Charged and nonpolar groups lie side by side on this patch of D,D-heptose 1,7-bisphosphate phosphatase, an enzyme from the Cyanobacteriota/Melainabacteria group. A binder has to displace water from both, gaining from the carbon it buries while finding new partners for the polar groups it covers.

The target sequence is: MLKTLFLDRDGIINEIVMREDVVSSPRTLSEFVIRPDFIEFYRRLDSSSLSVFVVSNQPDVRRGAIAAADLEQIIAEMKARFKFTEILHCVHDDRDQCDCRKPKPGMISGLLQKYDRRADEAIIIGDSYKDILAGKAAGIGTVYLQQGYNALGACVPDYVVTQLTEVFDLPPFLNLS

The starting design, a 63-residue minibinder, is: QRYIYDDDDEEELRYLEKVYESFKEWVEKNPNAPEAKTYAKYLEMLGAVIEEMREERRRRRRR

The binder meets the target with an N-terminal loop and two helices. Each candidate carries one mutation in the binder and is compared with the parent sequence, the best design so far. All structures and effects described here are model predictions that have not been tested by experiment.

We begin with glutamate in place of Leu46, a second-helix residue that rests against the target's Leu133. Computed against the parent sequence, the outcome is strongly negative for binding. The model cannot place this binder with confidence. The likely reason is that a carboxylate is costly to strip of water and is a poor substitute in a contact between two leucines.

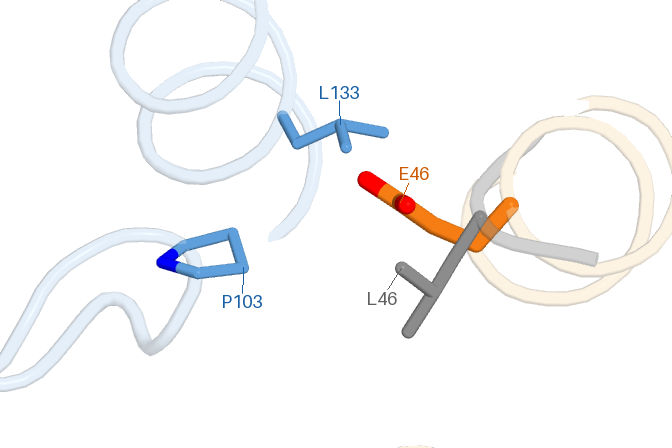
Glutamate in place of Leu46, overlaid on the parent pose near target Pro103 and Leu133, with the old side chain gray, the new one orange and target residues blue. Throughout, dashed lines are the polar contacts of just the one model drawn; only those that persist from model to model count as bonds in the text.

Now take leucine in place of Tyr15, in the first helix. The tyrosine lies against the target's Asp94 and Arg101 and hydrogen-bonds to the Arg101 backbone. On a quick predictive pass, this seems to hurt binding badly. Leucine only grazes Asp94. Binder Tyr42 picks up target Lys136, but Glu12, Leu16 and Phe23 all lose contacts, suggesting that the tyrosine's reach and hydrogen bond help seat the whole helix.

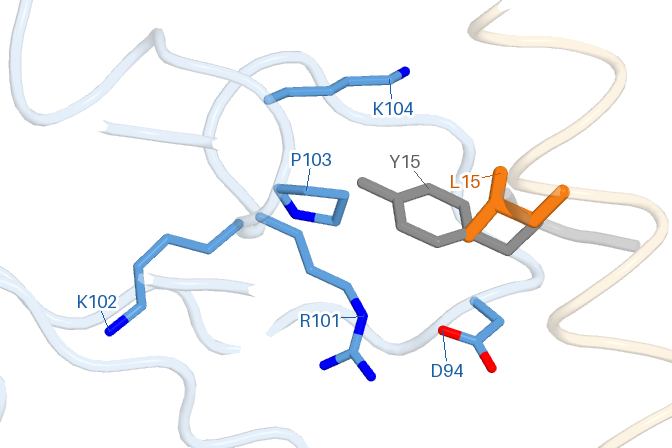
Leucine in place of Tyr15, beside target Asp94 and Arg101 through Lys104.

Consider valine in place of Tyr39, a second-helix residue that just brushes the target's Ala137. Binding-wise, the variant is predicted to be severely impaired. Valine has no lasting target contact and the pose shifts: the binder's loop gains contacts with target Val23 and Tyr149, while Glu11 and Glu12 lose their hold on target Arg95 and Asp94. Losing so faint a contact hardly explains this. Valine, short and branched close to the backbone, may support the binder's own helices poorly.

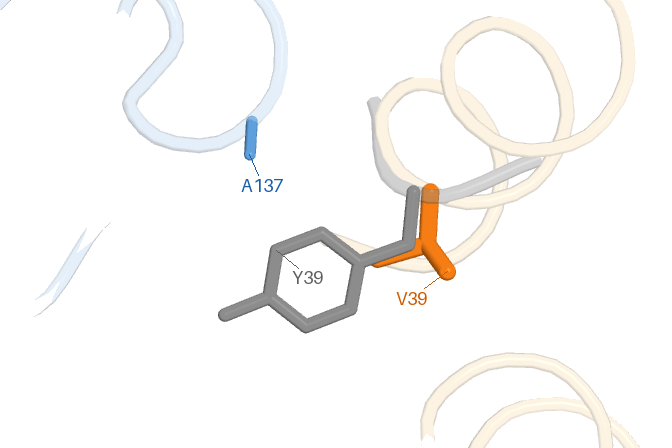
Valine in place of Tyr39, with target Ala137.

The next candidate has asparagine in place of Leu46, the partner of target Leu133. Relative to the parent sequence, the computed effect on binding is strongly negative. No reliable pose emerges. Asparagine is neutral and near leucine in size, so charge is probably not the whole problem here: an amide also needs hydrogen bonds that a leucine neighbor cannot offer.

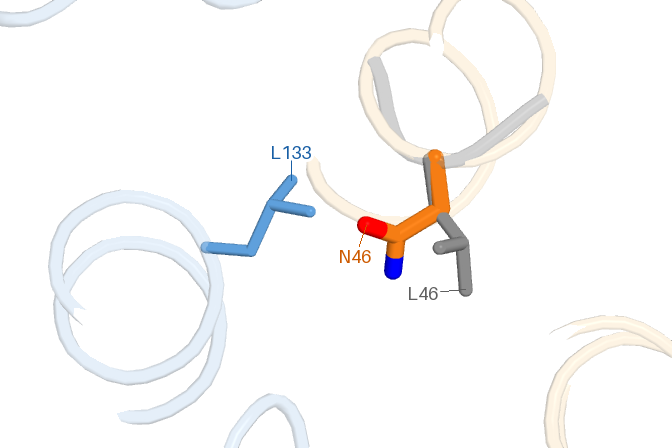
Asparagine in place of Leu46, overlaid on the parent pose beside target Leu133.

Further along that helix, we examine threonine in place of Val49, which sits against the target's Tyr129. A quick look at the prediction suggests that it hurts binding. Threonine still touches Tyr129. Since the two side chains have nearly the same shape, the loss plausibly comes from putting a hydroxyl where a methyl group served the nonpolar contact.

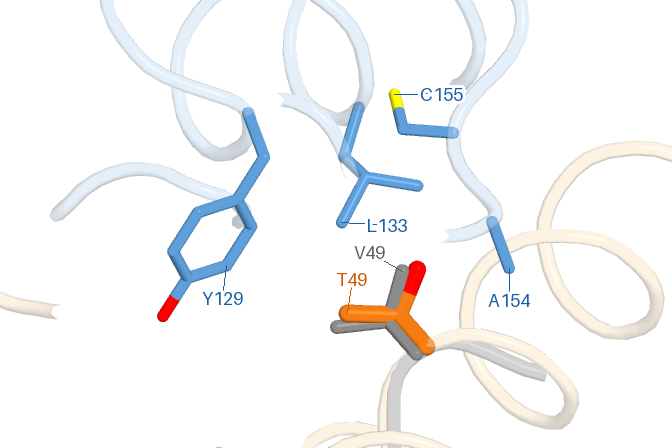
Threonine in place of Val49, among target Tyr129, Leu133, Ala154 and Cys155.

In the first helix, take leucine in place of Val19, which leans on the target's Lys104. In predicted binding, this variant is greatly impaired. Its placement on the target becomes uncertain. Both residues are hydrophobic, so the likely issue is shape, with the longer leucine crowding a space that valine fits.

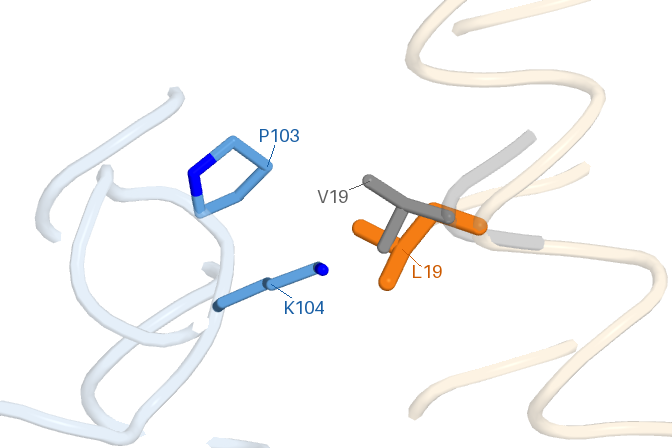
Leucine in place of Val19, near target Pro103 and Lys104.

Another candidate puts tyrosine in place of Leu46, again opposite target Leu133. The computed comparison with the parent sequence comes out strongly negative for binding. The model finds no convincing arrangement of the complex. Taken with glutamate and asparagine, this suggests that the position needs a nonpolar side chain of about leucine's size, whereas tyrosine brings both bulk and a hydroxyl.

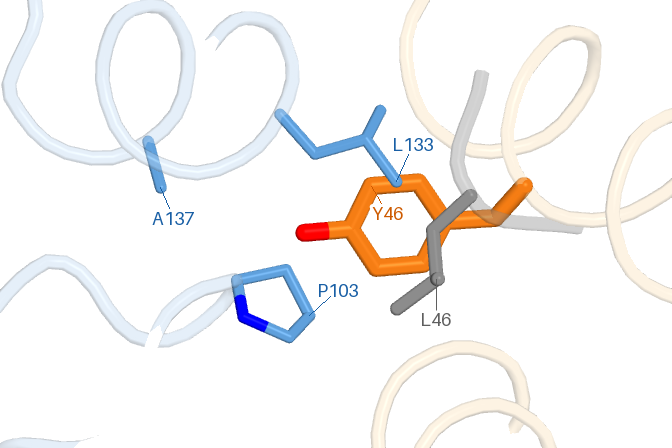
Tyrosine in place of Leu46, with target Pro103, Leu133 and Ala137.

Next is glycine in place of Val49, the residue against target Tyr129. A quick pass through the model indicates serious harm to binding. There is no dependable pose to inspect. Threonine at least keeps valine's shape, whereas glycine removes the side chain and tends to loosen a helix, which may explain the larger penalty.

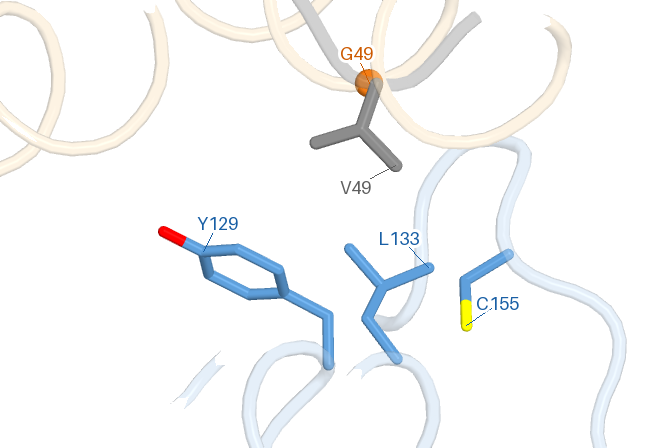
Glycine in place of Val49, near target Tyr129, Leu133 and Cys155.

Consider lysine in place of Met45, a second-helix residue nestled among the target's Leu133, Lys136, Cys155 and Val156. As for binding, the variant is modelled as severely impaired. The binder no longer docks with any certainty. Lysine is long and flexible like methionine, but it would bring a positive charge into a largely nonpolar patch, with Lys136 a possible source of repulsion.

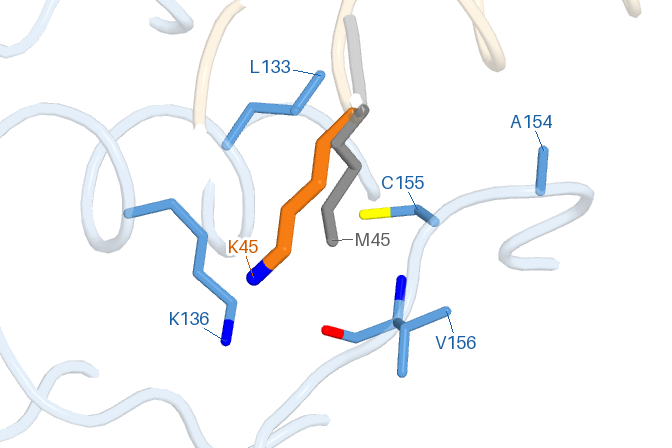
Lysine in place of Met45, overlaid on the parent pose among target Leu133, Lys136, Cys155 and Val156.

We return to the light contact with target Ala137, now with leucine in place of Tyr39. Computed against the parent sequence, the outcome is about flat for binding. Leucine skims Ala137 as tyrosine does, and binder Tyr42 gains a contact with target Lys136. The aromatic ring thus appears dispensable, and the contrast with valine may reflect leucine's greater reach and its preference for helices. The parent sequence stays as it is.

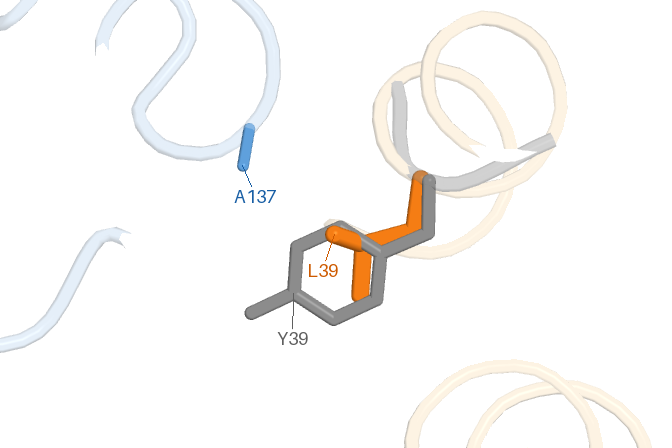
Leucine in place of Tyr39, with target Ala137.

In the N-terminal loop, take phenylalanine in place of Asp6, which forms a salt bridge with the target's Arg63. A quick reading of the prediction is that this hurts binding greatly. The model settles on no trustworthy pose. Phenylalanine cannot pair with a charge, and its large ring is probably ill suited to this arginine-rich corner.

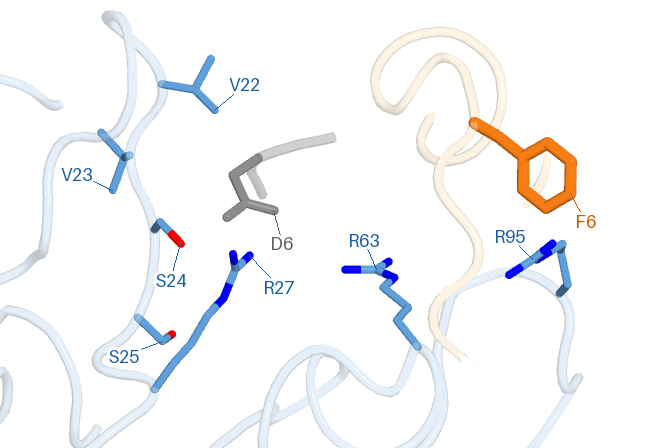
Phenylalanine in place of Asp6, overlaid on the parent pose near target Val23, Ser24, Arg27 and Arg63.

Then comes isoleucine in place of Glu12, in the first helix. This glutamate makes a backbone hydrogen bond with the target's Asp94, a hydrogen bond to Tyr129 and a salt bridge with Lys130. Binding-wise, the variant is expected to be heavily impaired. Its position on the target is unresolved. A hydrocarbon side chain can satisfy neither the tyrosine hydroxyl nor the lysine charge, which likely accounts for the loss.

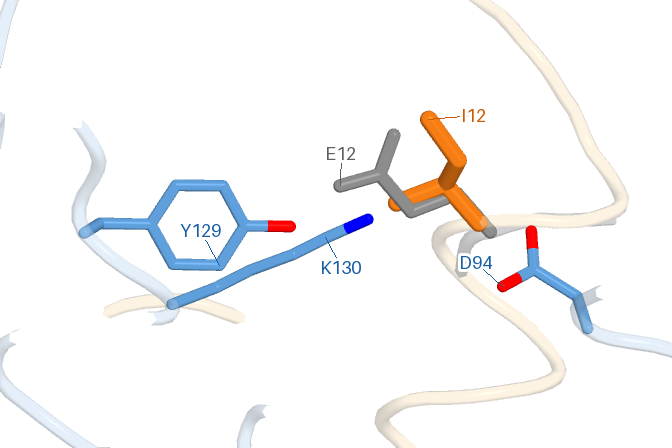
Isoleucine in place of Glu12, overlaid on the parent pose near target Asp94, Tyr129 and Lys130.

Next door, we have aspartate in place of Glu11, which lies along the target's Arg95. Compared with the parent sequence, the computed outcome is positive for binding. Aspartate sits close to the like-charged target Asp94, so its own contacts do not explain the gain. Elsewhere, binder Tyr3 now meets target Met18 and Tyr149, and binder Asp7 forms a salt bridge with target Lys130. The shorter side chain may let the neighboring loop settle more favorably. Asp11 is carried forward in the new parent sequence.

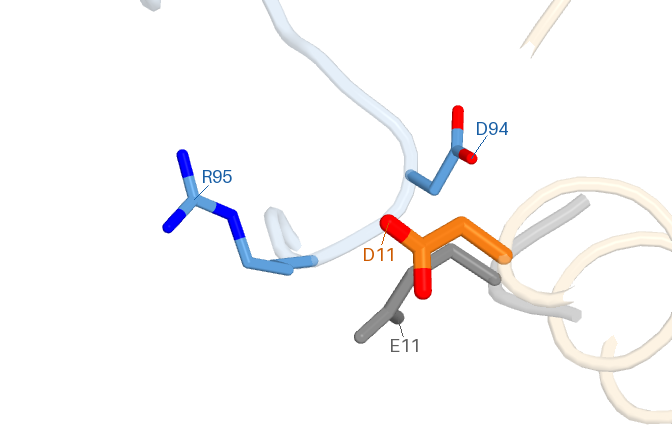
Aspartate in place of Glu11, beside target Asp94 and Arg95.

On that background, consider serine in place of Thr38, a second-helix residue in faint contact with the target's Lys136, Ala137 and Gly139. A quick predictive pass suggests that it hurts binding. Serine still grazes Lys136 and Ala137 but no longer Gly139. The contacts change little, though threonine's extra methyl group may provide useful cover at this edge.

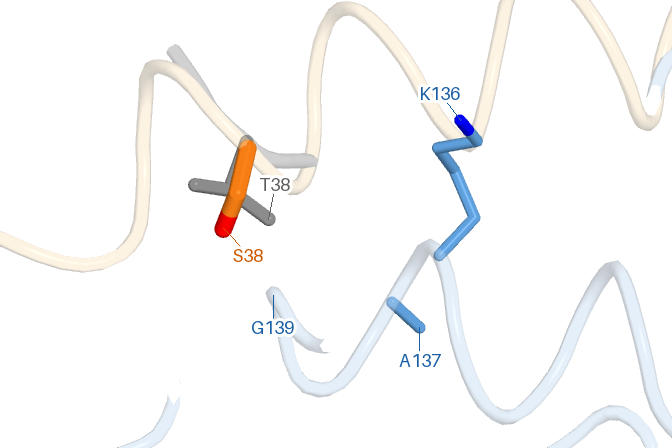
Serine in place of Thr38, near target Lys136, Ala137 and Gly139.

Now take tyrosine in place of Phe23, a first-helix ring set against the target's Pro105. In terms of predicted binding, this variant is impaired. The Pro105 contact survives, leaving the cause unclear. One possibility is that the added hydroxyl loses water without finding a partner.

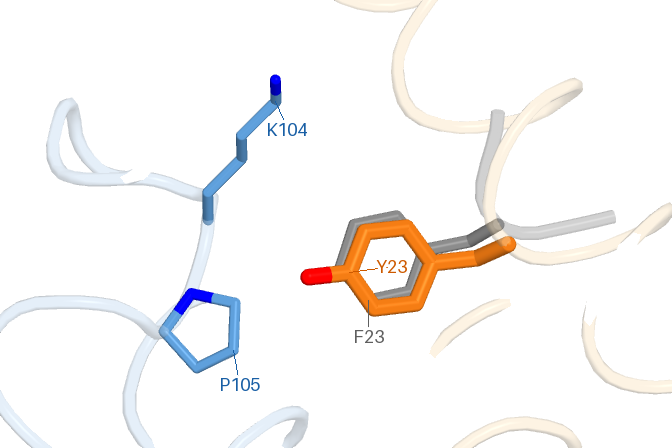
Tyrosine in place of Phe23, with target Lys104 and Pro105.

In the second helix, consider phenylalanine in place of Tyr42. The tyrosine hydrogen-bonds to the backbone of the target's Pro103 and rests against Leu133 and Ala137. Computed against the parent sequence, the outcome is positive for binding. Phenylalanine gives up the hydrogen bond but keeps the nonpolar contacts, and binder Glu52 adds close packing with target Ala154. The hydrogen bond perhaps does not repay the cost of burying the hydroxyl. Phe42 is kept.

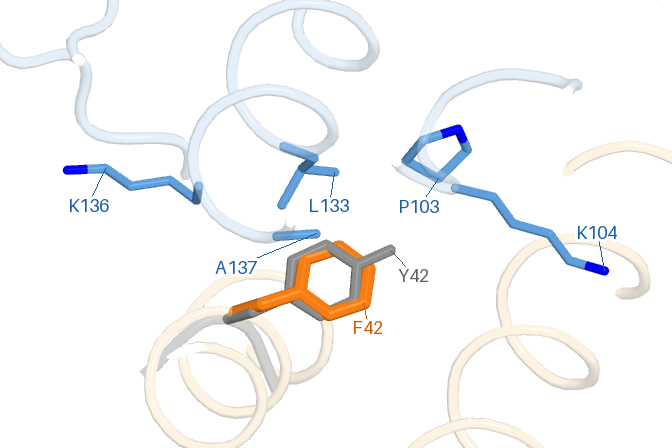
Phenylalanine in place of Tyr42, among target Pro103, Leu133, Lys136 and Ala137.

The best design overall combines aspartate in place of Glu11 with phenylalanine in place of Tyr42. It is predicted to bind far better than the starting design, and its interface is modelled with confidence.

Its sequence is: QRYIYDDDDEDELRYLEKVYESFKEWVEKNPNAPEAKTYAKFLEMLGAVIEEMREERRRRRRR

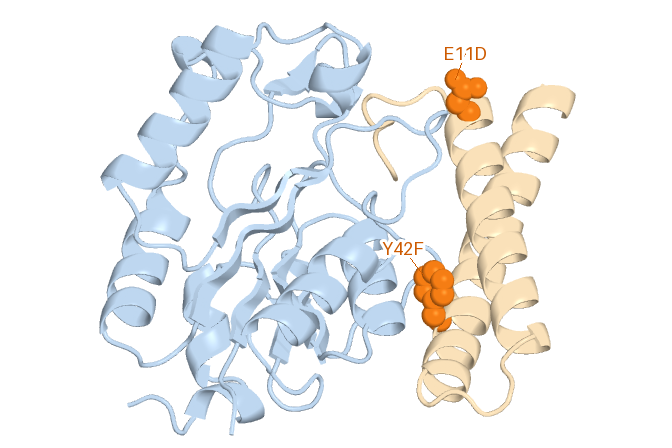
The whole final complex, with the target pale blue, the binder pale orange and the side chains that differ from the start as orange spheres.

What, then, does this target want? Around its Leu133 and Tyr129, the predictions favor closely fitted nonpolar side chains from the binder: Phe42, Met45, Leu46 and Val49. Binder Val19 and Phe23 extend that surface over target Lys104 and Pro105. At the edge by target Ala137, threonine is preferred to serine at binder position 38, and position 39 accepts tyrosine or leucine.

Across the charged side of the site, the predictions favor acids and hydrogen bonds. In the final model, binder Asp6 pairs with target Arg27, Asp7 with Arg63, Arg101 and Lys130, and Glu12 with Lys130 and Tyr129. The binder's loop also bonds backbone to backbone with target Val23, while binder Tyr15 reaches the Arg101 backbone. Aspartate is preferred to glutamate at binder position 11, probably for an indirect reason.

The predictions argue against charges or polar groups in the nonpolar patch, extra bulk at binder positions 19 and 46, and short side chains such as valine at 39 or glycine at 49. They also disfavor replacing binder Asp6, Glu12 or Tyr15 with a hydrocarbon side chain, since their polar contacts appear to help hold the binder in place.